CheX is a bacterial chemotaxis protein, and the version from Cohnella served here as the target for a 122-residue nanobody.

Target sequence: MTTQHIDPFLESASSILGMFQFAPQIGESTKQEKPLTGKEIITVIGVTGHLRGQVYTGMSTDDALRIVSGMMGGASVTEFDDMALSAISELANMICGNAAIHLSQTGVTLDISPPTVITGSGIGVMASKMNMTSVPIHMDGMDGLEICLALEV

Starting nanobody: EVQLQASGGGLVQAGGSLRLSCAASGSENGRLTMAWYRQSPGKERELVAKSGTVRPYYADSVKGRFTISNDAAKNTVDLQMNSLKPEDTAVYYCNANVLVVSFFGADNWDVWGQGTQVTVSS

Predicted complex (target, then binder):
Amino acid sequence: MTTQHIDPFLESASSILGMFQFAPQIGESTKQEKPLTGKEIITVIGVTGHLRGQVYTGMSTDDALRIVSGMMGGASVTEFDDMALSAISELANMICGNAAIHLSQTGVTLDISPPTVITGSGIGVMASKMNMTSVPIHMDGMDGLEICLALEV
Amino acid sequence: EVQLQASGGGLVQAGGSLRLSCAASGSENGRLTMAWYRQSPGKERELVAKSGTVRPYYADSVKGRFTISNDAAKNTVDLQMNSLKPEDTAVYYCNANVLVVSFFGADNWDVWGQGTQVTVSS
Repeated sequence: MTTQHIDPFLESASSILGMFQFAPQIGESTKQEKPLTGKEIITVIGVTGHLRGQVYTGMSTDDALRIVSGMMGGASVTEFDDMALSAISELANMICGNAAIHLSQTGVTLDISPPTVITGSGIGVMASKMNMTSVPIHMDGMDGLEICLALEV
Repeated sequence: EVQLQASGGGLVQAGGSLRLSCAASGSENGRLTMAWYRQSPGKERELVAKSGTVRPYYADSVKGRFTISNDAAKNTVDLQMNSLKPEDTAVYYCNANVLVVSFFGADNWDVWGQGTQVTVSS
């Protein structure tokens, strides 16, 4: 059940990143105990309705800057400043909003929260009493974006 | 603007097969996700199958019997319907969800083909 619910988020991320001219490659799903390990920029979006939990996206600072650069048509982005933070926040919102639209077509109606962005090093993520599924999306020689879906059991 | 042309419906006996086809035209500025819906008399339109690069979606009632397939070169999506049952009798609709993105956000909208009748007799 949980693994099928991540598919719309993966399709959405792939579609959106592709339209920003990246070449996303969806990696293998894992039931990792420690998702998002080594990710310095993490977005969190709450999910309620027919499903309850959170959607995480994670990326290194370097990859986040490259992603923001691509979203800006190739403009140089050298610092993770307020503009970069806002762009990553909007990316997460687009991915989850588009995924929610496609889930609603299957009868799964969701509400999503505004995104929260967490920055740091050595960040550990644990979602108590939830099933967590994590999938990497690689692109252009980057480690890329990790998407993690945490759903209440 | 995207336009959808559906074909392939008809009358078939239970246990038989039909193949529906849908061709999209005019989509140059968006990414399409194509799907098949159906509507039986007295019921709401329901999603039957949706294409996807990760994996396709199928309604529980059609899993193992229906197969959705894309031909990106022809911009078509087909629905192979096998082991048909009287309960599959419905008007079938092709759908495309169009996604566009910019730095400032994303937008989605649905485009619908004309329905094609599928009738499964006992």

The site was largely helical. On the target it spanned the acidic Asp7 and Glu11, a nonpolar region including Met19, Phe20, Met71, Met72 and Met94, and a polar stretch from Asn98 to Thr106. Residues are numbered sequentially along each chain, not by an antibody scheme. All structures and effects were computed, and none was measured experimentally. Each candidate was made from, and compared with, the best design up to that point, called the reference.

Under the Arg31→His change in CDR1, interaction with the target was predicted to be favoured. The arginine had hydrogen-bonded to the target's Ser15 and lain against Ser15 and Met19, and histidine did the same. The contacts therefore did not explain the gain, although a compact ring may hold this arrangement with less loss of freedom than a long, flexible chain. This candidate became the reference.

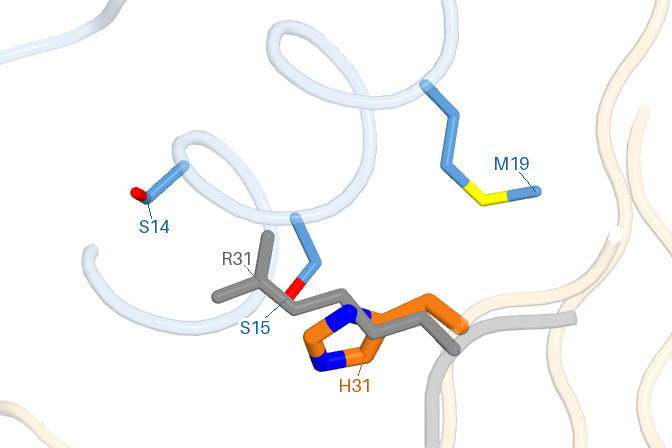
Arg31→His beside the target's Ser14, Ser15 and Met19, with the old side chain in gray, the new one in orange and target residues in blue. Each close-up shows one of several predicted models, with close polar atoms joined by dashes; the text goes by what most predictions agree on, which may be fewer bonds.

Gly52→Asp, in CDR2, gave what was likely a poorer binder than the reference. Glycine had only grazed the target's Glu11, whereas aspartate pressed against it and brought two negative charges close together. Their repulsion probably outweighed the added contact, and glycine stayed.

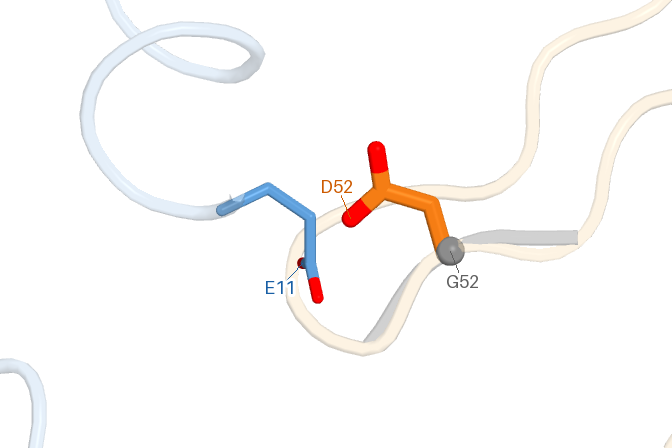
Gly52→Asp with the target's Glu11.

With Thr53→Glu, one position further along, predicted affinity improved. Threonine had hydrogen-bonded to the target's Glu11 through both backbone and side chain. Glutamate kept the backbone bond, rested against Glu11 and formed a new hydrogen bond to the target's Ser14. Its greater reach plausibly let the carboxylate find a hydroxyl partner despite the neighbouring acid. The new reference carried both His31 and Glu53.

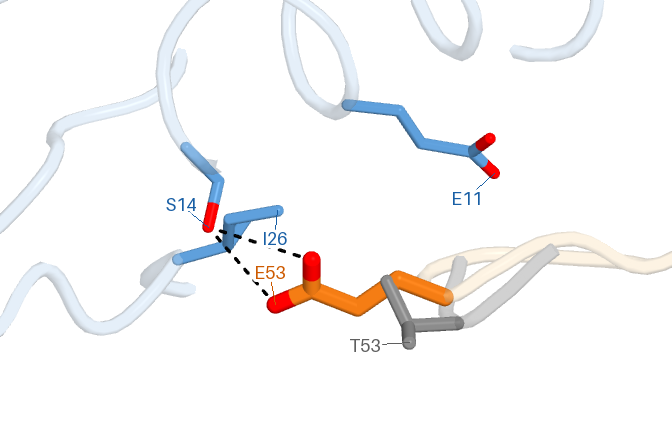
Thr53→Glu with the target's Glu11, Ser14 and Ile26.

In the model, the CDR3 change Leu99→Tyr appeared to impair binding severely. Leucine had sat against the target's Met19 and Asn98. Tyrosine kept these partners, reached Ile16 and hydrogen-bonded to the backbone of Met94, but there were losses elsewhere. The binder's His31 and Asn108 lost their hydrogen bonds to Ser15 and Asn98, respectively, and its Phe103 left Met83. The larger ring seemed to win its contacts by displacing its neighbours, and leucine was kept.

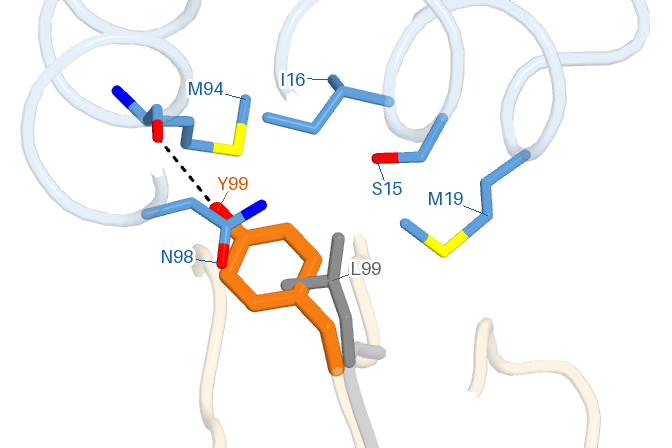
Leu99→Tyr with the target's Ser15, Ile16, Met19, Met94 and Asn98.

The Glu53→Tyr candidate was computed to have much lower affinity. The backbone bond to the target's Glu11 survived, but the side chain left Glu11 and lay against Ser14 and Ile26, with no hydrogen bond to the serine. Aromatic surface was apparently a poor substitute for that polar link, so Glu53 remained.

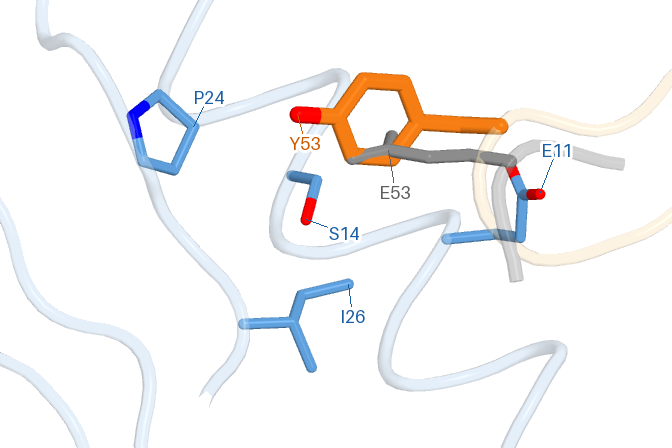
Glu53→Tyr with the target's Glu11, Ser14, Pro24 and Ile26.

Under Lys50→Ser, in CDR2, the modelled interaction was strongly disfavoured. Lysine had hydrogen-bonded to the target's His102, at both backbone and side chain, and to Gln105. Serine made no lasting contact with the target. Although it can form hydrogen bonds, it was presumably too short to reach these partners, and the change was dropped.

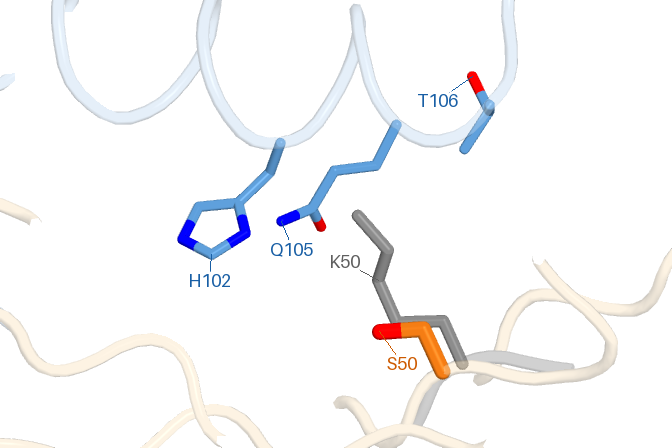
Lys50→Ser with the target's His102, Gln105 and Thr106.

Glu53→Leu likely made a poorer binder. Like glutamate, leucine kept the backbone bond to the target's Glu11 and lay against that residue, but its hydrocarbon side chain could not hydrogen-bond to Ser14. Threonine and tyrosine had also lacked this bond, which supported it as the source of glutamate's advantage. The reference stood.

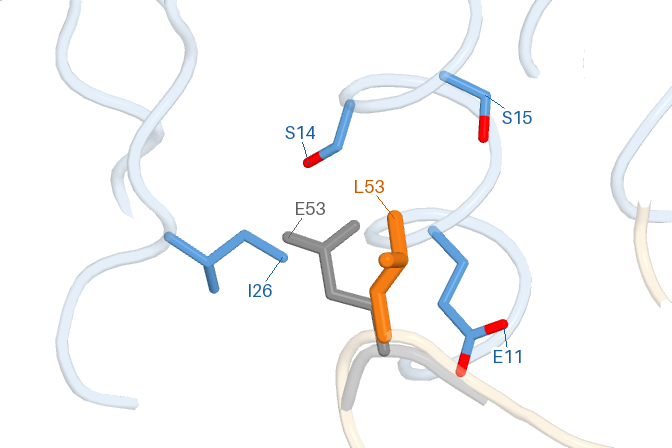
Glu53→Leu with the target's Glu11, Ser14, Ser15 and Ile26.

With Tyr57→Gln, in CDR2, predicted affinity diminished. The tyrosine had rested on the target's Thr106, while glutamine merely brushed Thr106 and Pro8. The charge of the binder's Glu53 also came close to that of the target's Glu11. Either the loss of the broad ring or this repulsion could have contributed, and tyrosine was retained.

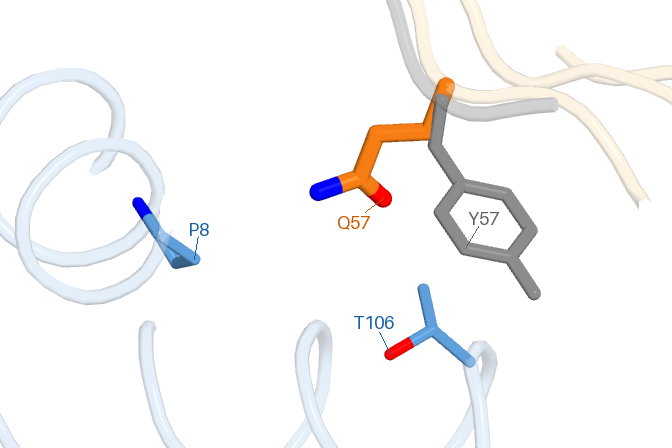
Tyr57→Gln with the target's Pro8 and Thr106.

Asp110→Asn, in CDR3, appeared to have little effect on computed binding. Both acid and amide made only glancing contact with the target's Gln105, suggesting that the charge mattered little at this edge of the interface. With no clear gain, the change was not carried forward.

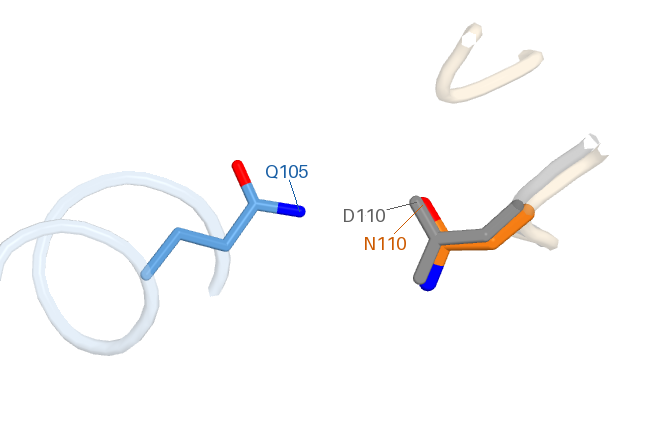
Asp110→Asn with the target's Gln105.

The Leu99→Val candidate was predicted to lower affinity sharply. Valine still touched the target's Met19 but no longer reached Asn98. As with tyrosine, the hydrogen bonds from the binder's His31 to Ser15 and from its Asn108 to Asn98 disappeared. That a smaller and a larger residue broke the same bonds suggested that leucine's shape helped to seat both CDR1 and CDR3. Leucine stayed.

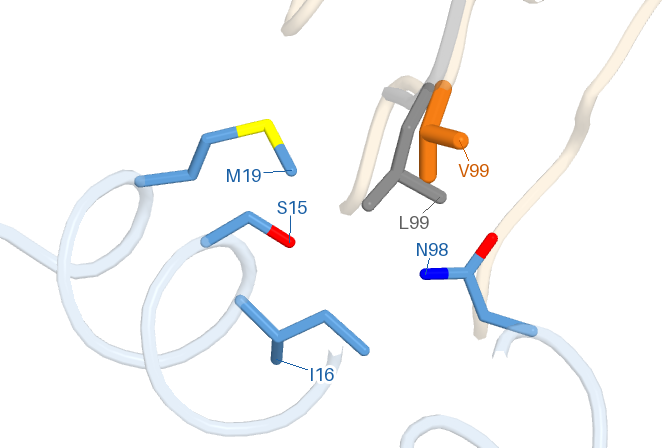
Leu99→Val with the target's Ser15, Ile16, Met19 and Asn98.

Under Gly105→Ser, in the binder's CDR3, interaction was expected to be disfavoured. Glycine had skimmed the target's Glu90 and Met94, and serine skimmed only Met94, but the surrounding contacts shifted more. The binder's Phe104 settled on Ala87 and Glu90, while its Val101 lost Met94 and its Phe103 lost Met83 and Ala87. Glycine permits backbone conformations that other residues resist, so serine may have reshaped the loop. The change was not adopted.

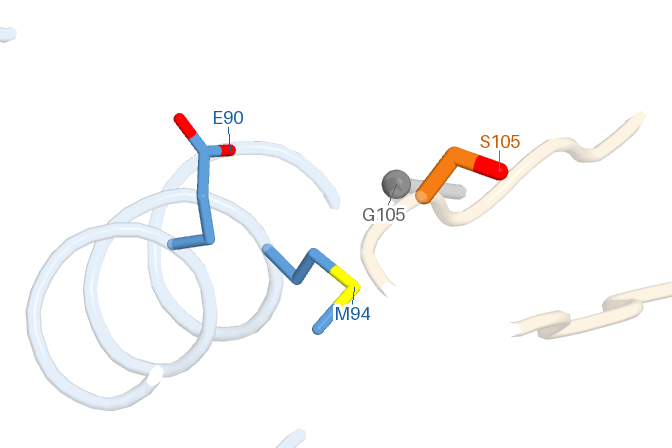
Gly105→Ser with the target's Glu90 and Met94.

Phe103→Leu, in the same loop, was likely on par with the reference. Phenylalanine had covered the target's Met71, Met72, Met83 and Ala87, whereas leucine reached only Met71 and Met72. Flexible methionine side chains can adapt to different nonpolar shapes, and contact with this pair may have been sufficient. The reference kept Phe103.

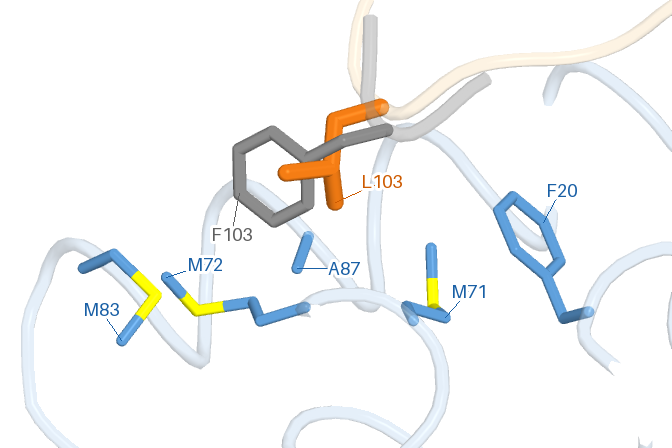
Phe103→Leu with the target's Phe20, Met71, Met72, Met83 and Ala87.

With Leu99→His, predicted affinity fell steeply. The candidate could not be placed reliably on the target, so no contacts could be assigned to the histidine. A flat, polar ring may have fitted badly where leucine had met the target's Met19 and Asn98, but this remained conjecture. The change was discarded.

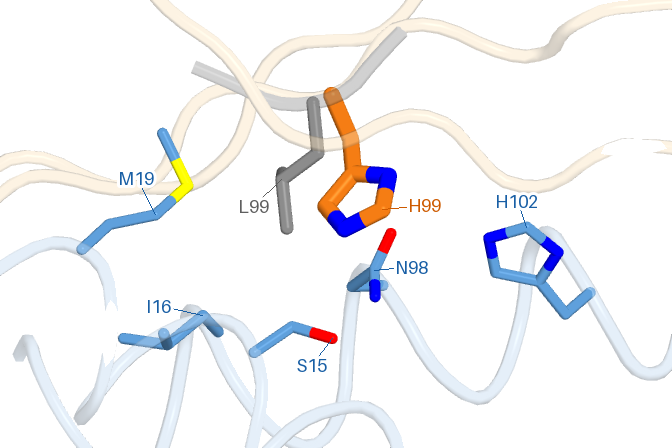
Leu99→His laid onto the earlier design's pose, with the target's Ser15, Ile16, Met19, Asn98 and His102.

Lys50→Gly appeared to weaken modelled binding greatly. Without a side chain, the position lost its hydrogen bonds to the target's His102 and Gln105 and had no stable contact. Serine had given the same result, pointing to the lysine's reach and terminal amine as the important features. Lys50 was retained.

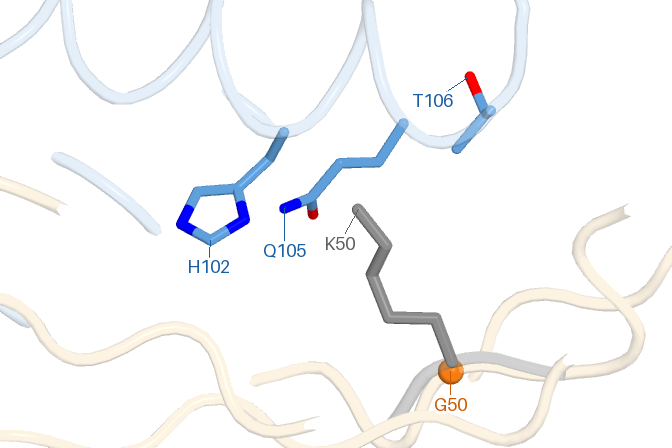
Lys50→Gly with the target's His102, Gln105 and Thr106.

The Arg55→Lys candidate, in CDR2, was computed to preserve affinity. Arginine had formed a salt bridge with the target's Asp7, while lysine showed a backbone hydrogen bond to Glu11 instead. That particular bridge thus seemed dispensable, at least with a positive residue still beside these acids. The reference was left as it was.

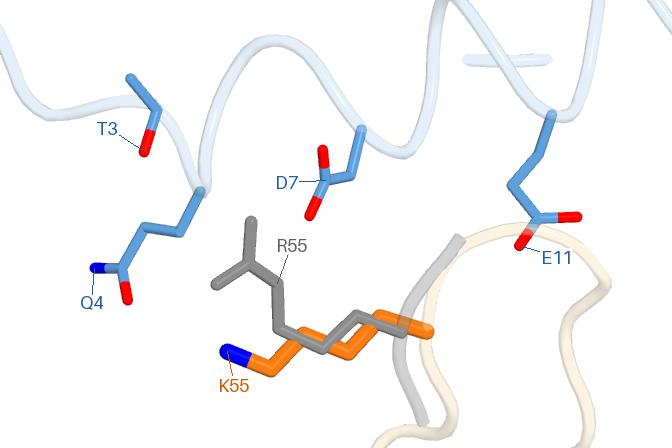
Arg55→Lys with the target's Thr3, Gln4, Asp7 and Glu11.

The best design overall was Arg31→His + Thr53→Glu. It had a confidently modelled interface and was predicted to bind far better than the starting nanobody.

Final sequence: EVQLQASGGGLVQAGGSLRLSCAASGSENGHLTMAWYRQSPGKERELVAKSGEVRPYYADSVKGRFTISNDAAKNTVDLQMNSLKPEDTAVYYCNANVLVVSFFGADNWDVWGQGTQVTVSS

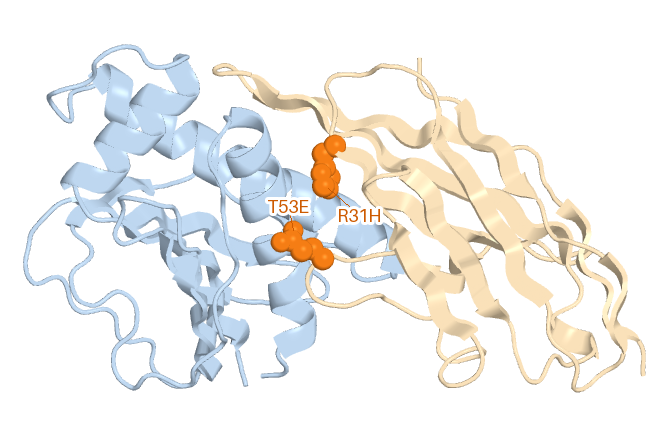
The whole final complex, with the target in pale blue, the binder in pale orange and the side chains that differ from the start as orange spheres.

For this target, the predictions favoured an interface carried by binder positions 50, 53 and 99. Position 50 called for a long hydrogen-bond donor, lysine, reaching the target's His102 and Gln105. Position 53 did best with glutamate bonded to the target's Ser14, and position 99 with leucine fitted against its Met19 and Asn98. In support, histidine was preferred at 31, beside the target's Ser15 and Met19, and tyrosine at 57, against its Thr106. There was more latitude at 103, where either nonpolar residue suited the methionines, at 55, where either basic residue served, and at the peripheral 110.

The predictions argued against short residues at binder position 50, leucine or tyrosine at 53, and a larger, smaller or more polar replacement at 99. They also favoured keeping glycine at 52 and 105, avoiding an acid crowded against the target's Glu11 and a side chain that disturbed the CDR3 loop.